# Reading the interface between a minibinder and a universal stress protein

Our starting design was a 63-residue minibinder that sat against a bacterial universal stress protein with one helix and one strand. Every structure and binding effect we will discuss was computed, and none was measured.

The target sequence: MSFDKILVAIDMSEIHKNVFERALSLAQKNNASLMLLHALSPEEENSPLPIPPNLTEMYPAAGNDLTLEIWRQQWQEFERQGVEVLQSLAQKAIKAGVRVQYEQIPGSPARTICQVAREWQANLIVIGHRGRSGLSEMLLGSVSNYVVHHAPCSVLLVR

The starting binder: MKKINTSKLSPDERKEAIQKFLEISLREGLQLIDEQGGGDLMFVKDKEELTVEFTYIPDSDDD

The binder's first helix laid L22 on target V148, and L26 on target L139 and L140. Its second strand paired with a target strand, through backbone hydrogen bonds from L41 and F43 to target L157 and V155. Each candidate was made from the best design so far, which we will call the reference, and compared with it.

## 1. L26E/D34H

The L26E/D34H change was predicted to hurt binding severely. Binder L26 had rested on target L139 and L140, and D34 had formed a salt bridge with target R159. The candidate had no reliable pose. Burying a carboxylate among leucines was probably costly, though we cannot separate that from the loss of the salt bridge.

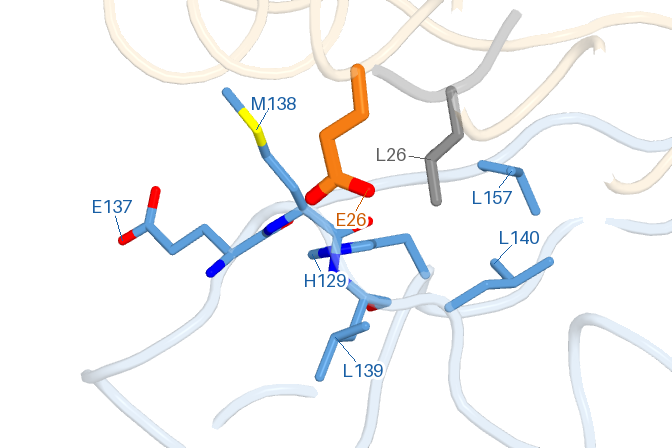
L26E near target L139 and L140, with the old side chain in gray, the new one in orange and target residues in blue. Throughout, dashed lines are the polar contacts of just the one model drawn; the discussion ignores those that don't recur across predictions.

## 2. L41Y/F43Q

The L41Y/F43Q form was expected to grip the target far less tightly, and it could not be placed with confidence. Both positions had paired with the target's backbone, and the F43 ring had covered target V148 and L157. Polar glutamine may have suited that greasy patch poorly, or tyrosine may have crowded the strand pairing.

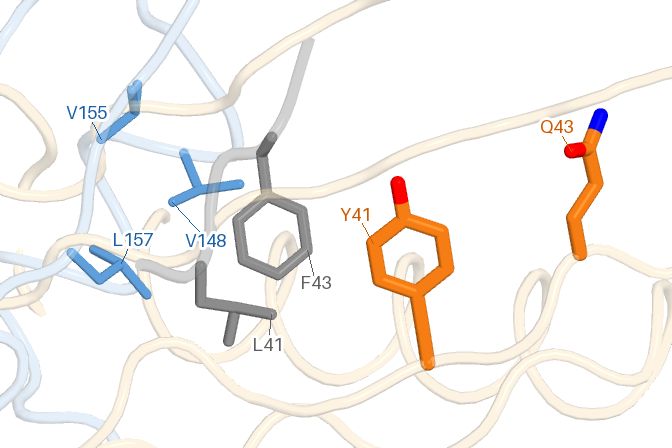
L41Y/F43Q with target V148, V155 and L157.

## 3. K45T

The K45T candidate was predicted to associate much less readily than the reference. The lysine had hydrogen-bonded to the backbone of target V148, H149 and A151, at the end of a helix, where exposed carbonyls welcome a positive charge. With this single replacement, no dependable pose remained. Threonine was presumably too short to reach those oxygens, and it carried no charge.

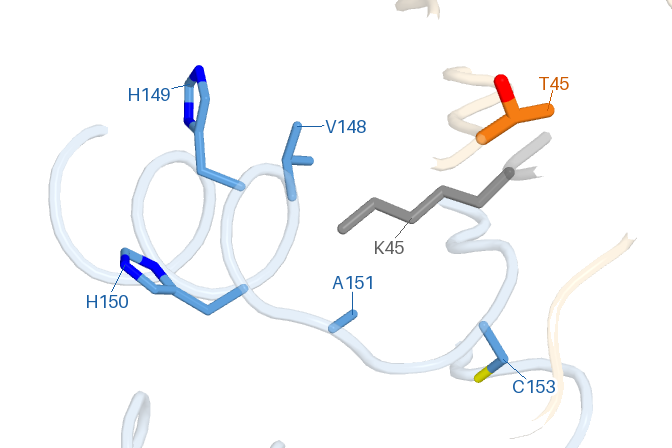
K45T with target V148, H149 and A151.

## 4. L26K/L41Y

Set against the reference, L26K/L41Y was far inferior in computed binding. Its placement was uncertain, whereas L26 had met target L139 and L140, and L41 had paired with target L157. Both charges had now fared badly at position 26, which suggested a need for a nonpolar side chain, although neither was tried alone.

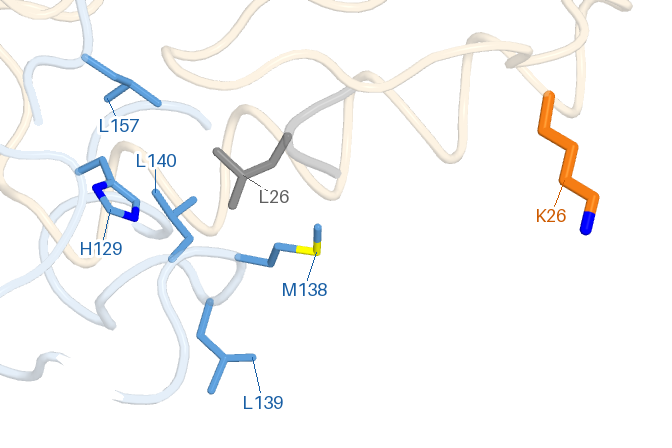
L26K with target M138, L139 and L140.

## 5. D34K/V44L

The D34K/V44L candidate showed improved predicted binding and became the reference. Position 34 traded its salt bridge with target R159 for packing against target M138, plausibly through lysine's long hydrocarbon stem. Position 44 moved from target M1 to F3. Elsewhere, binder L41 gained packing on target L157, and Q19 lost its hydrogen bond to target H149. So that salt bridge was dispensable here, but this comparison could not tell us which replacement helped.

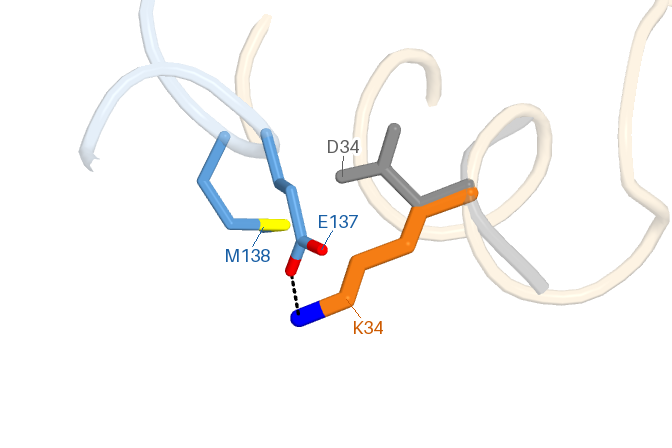
D34K with target E137 and M138.

## 6. D40V/L41A

In the model, D40V/L41A looked like a worse binder than the reference. Binder D40 had held a salt bridge with target R22 and lain against L156 and V158. Now the pose shifted: V40 took over the backbone bond to target L157, and A41 only grazed the target. Binder M42 left target F3, L124 and L156 to pair with V155. The original side chains may have helped keep the strand in register.

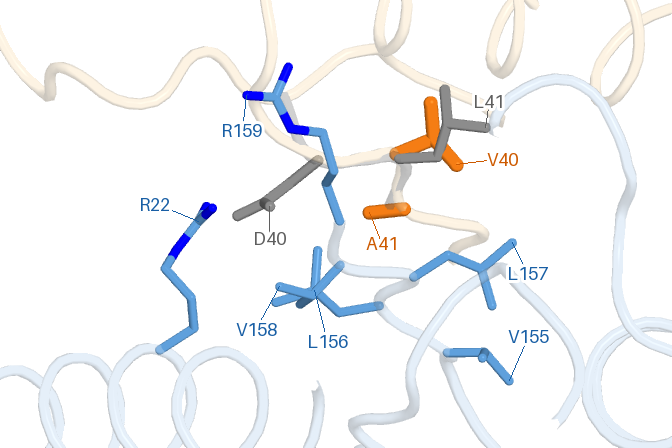
D40V/L41A with target R22, V155, L156 and L157.

## 7. Q31Y/D63W

The Q31Y/D63W change was computed to hurt binding badly, leaving no trustworthy pose. Binder Q31 had leaned on target M138, while D63, at the end of the chain, had no lasting contact. Tyrosine may have been too bulky beside the methionine, but the contacts did not explain so large a loss.

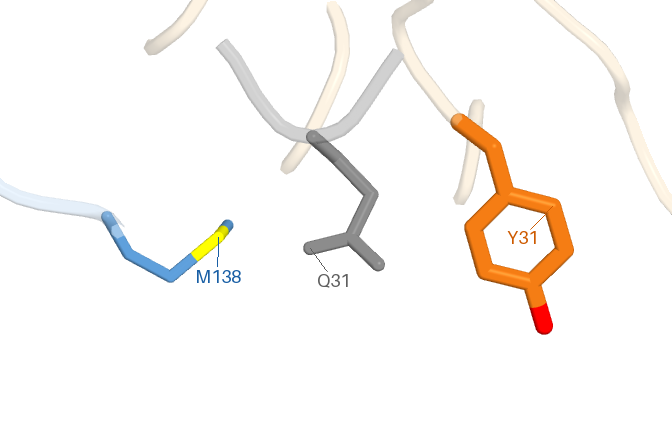
Q31Y with target M138.

## 8. L41R/M42E

The L41R/M42E form was predicted to hold the target much more loosely, and its position was unresolved. Binder L41 had packed against target L157, and M42 against target F3, L124 and L156. Charged groups would have to shed water to sit on that hydrophobic surface, which was a likely source of the penalty.

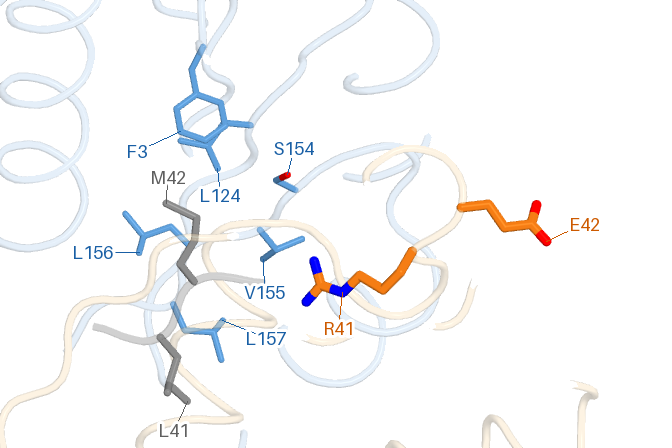
L41R/M42E with target F3, L124, L156 and L157.

## 9. L30F/L44T

With L30F/L44T, the binder was expected to associate far less readily. L30 had fitted against target H129 and L140, and L44 against target F3, but the candidate found no convincing arrangement. A rigid ring may have overfilled the space at position 30, while threonine offered less nonpolar surface at 44. Either could have contributed.

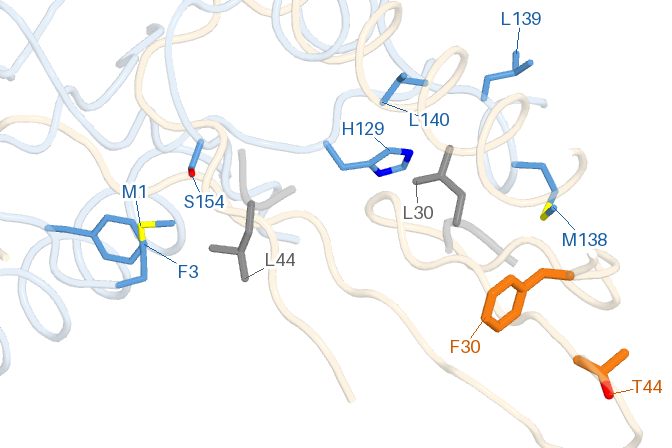
L30F/L44T with target F3, H129 and L140.

## 10. G37I/M42W

Compared with the reference, G37I/M42W was greatly inferior in modelled binding, with no well-defined pose. Binder G37 had only brushed target R159, but glycine allows loop shapes that isoleucine resists. Tryptophan, meanwhile, may not have fitted where flexible M42 had nestled among target F3, L124 and L156.

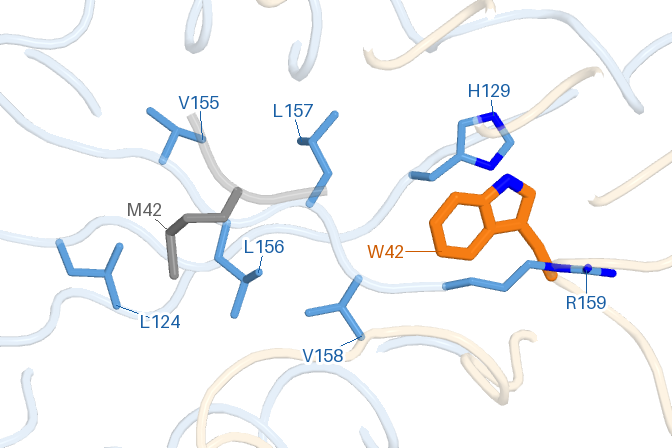
M42W with target L124 and L156.

## 11. Q19L

The Q19L candidate showed reduced predicted binding. In the reference, Q19 made only glancing contact with target H149, and with leucine the binder could not be placed reliably. Perhaps this edge of the interface preferred a polar group, but so light a contact gave us little explanation.

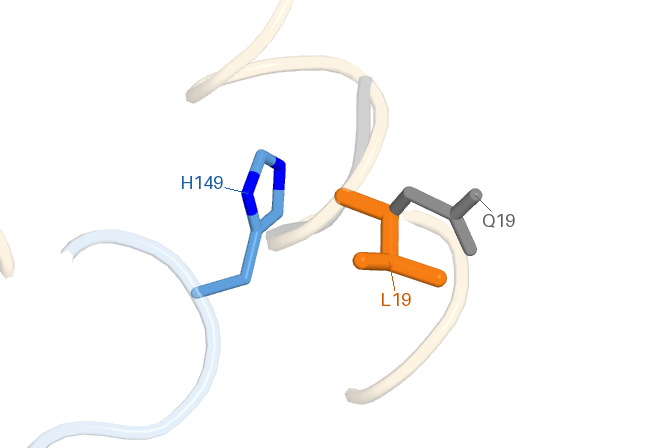
Q19L with target H149.

## 12. L26M/L41Y

By computation, L26M/L41Y looked like a far worse binder, and no secure pose emerged. In the reference, L26 lay on target L140 and V148, and L41 on target L157. Methionine was a mild, nonpolar replacement, so suspicion fell on tyrosine. Every candidate carrying L41Y had done very poorly, though always with a second replacement.

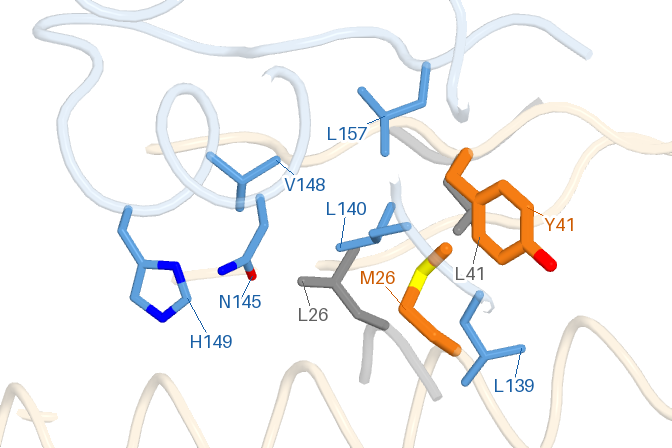
L26M/L41Y with target L140, V148 and L157.

## 13. G39S

The G39S change was predicted to weaken binding sharply. Binder G39 had hardly reached target L157 and R159, yet serine left the pose in doubt. Those contacts could not account for the effect. Possibly the loop leading into the strand needed a backbone conformation, or a close approach, that favored glycine.

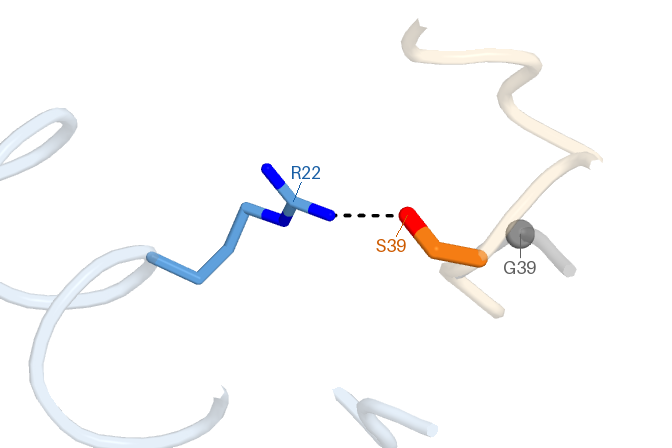
G39S with target R22.

## 14. E23D/F43I

The E23D/F43I form was predicted to grip the target much more tightly, and both replacements were carried forward. Binder I43 kept the packing on target V148 and L157 and the backbone bond to V155, and now packed against V155 as well. D23, like E23, only skimmed target H149. Nearby, binder L30 gained target L139, while L26 lost target L140. Isoleucine is hydrophobic and suits strands, making it an attractive explanation, but it was not tested apart from E23D.

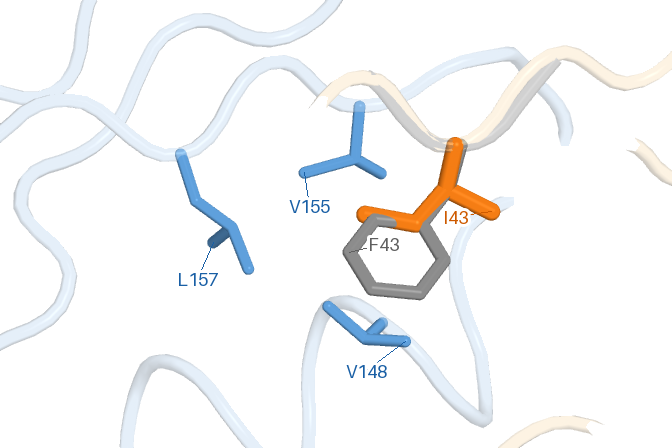
F43I with target V148, V155 and L157.

## 15. L22F/K34N

The L22F/K34N candidate was expected to associate less readily than the new reference. Binder L22 had touched target V148 and H149, whereas F22 kept only V148. N34 still met target M138. Other contacts were exchanged: binder L26 regained target L140 and D59 formed a salt bridge with target R22, while D46 and I57 lost their packing. The ring may have fitted less well, though K34N could also have mattered.

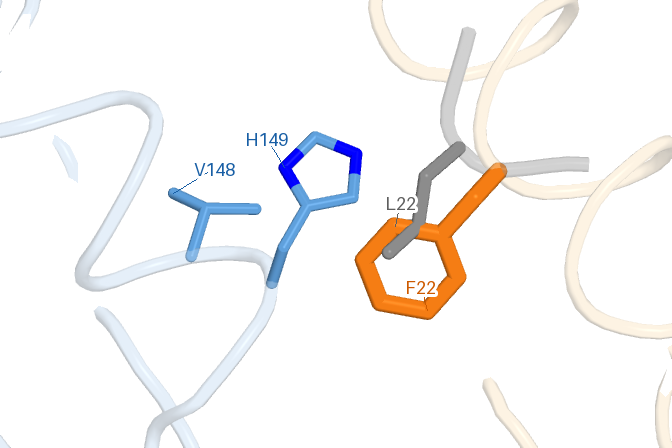
L22F with target V148 and H149.

## 16. L44V

Set against the reference, L44V was superior in predicted binding, and it was kept. Restoring valine gave up the packing on target F3 for a faint touch on S154. However, binder D23 now hydrogen-bonded to target H149, L26 regained target L140, and K45 bonded to the backbone of target V148, although M42, D46 and I57 lost some packing. The smaller side chain may have let the binder settle better. This also hinted that D34K had driven the gain in candidate 5, though the background differed.

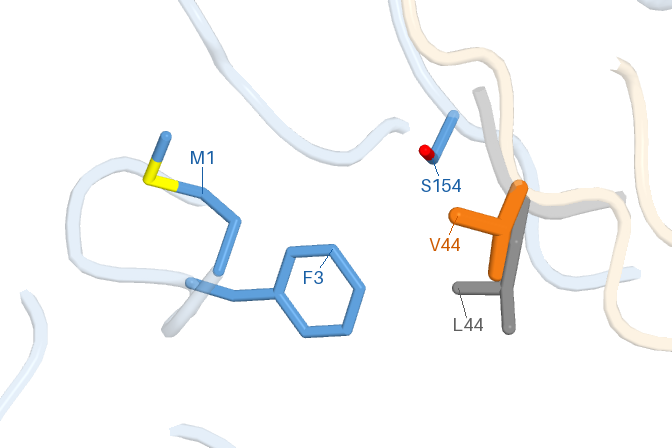
L44V with target M1, F3 and S154.

## The resulting design and what the target asked of it

Candidate 16 was the best overall. It differed from the start by E23D/D34K/F43I, and it had far better predicted binding and a confidently modelled interface.

Its sequence: MKKINTSKLSPDERKEAIQKFLDISLREGLQLIKEQGGGDLMIVKDKEELTVEFTYIPDSDDD

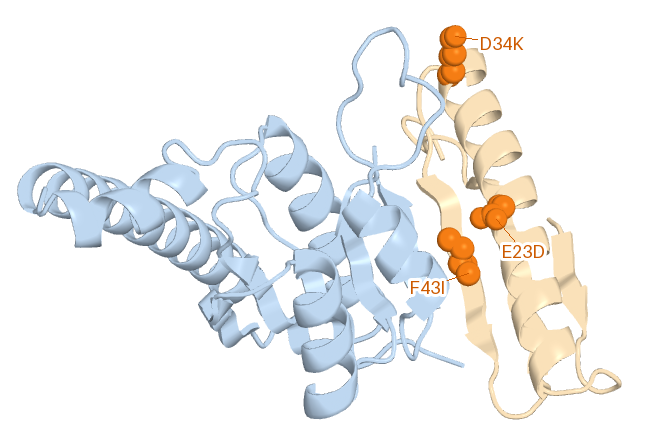
The whole final complex, with the target in pale blue, the binder in pale orange and the E23D/D34K/F43I side chains as orange spheres.

So what did this target want? The predictions favored a binder strand paired with target V155 and L157 and bearing moderately sized hydrophobic side chains: L41, M42 and I43, followed by valine rather than leucine at 44. Charged residues flanked that stretch, with acidic D40 facing target R22 and the long K45 reaching the target's backbone.

On the helix, they favored leucines at 22, 26 and 30, covering target V148, L139 and L140, with polar Q19 and D23 beside target H149. Lysine was retained at 34, although it was not among the final contacts.

The clearest things to avoid, each tested alone, were threonine at 45, serine in place of G39 and, less severely, leucine at 19. Paired replacements gave a more tentative warning against putting charges or larger aromatic rings into the hydrophobic positions.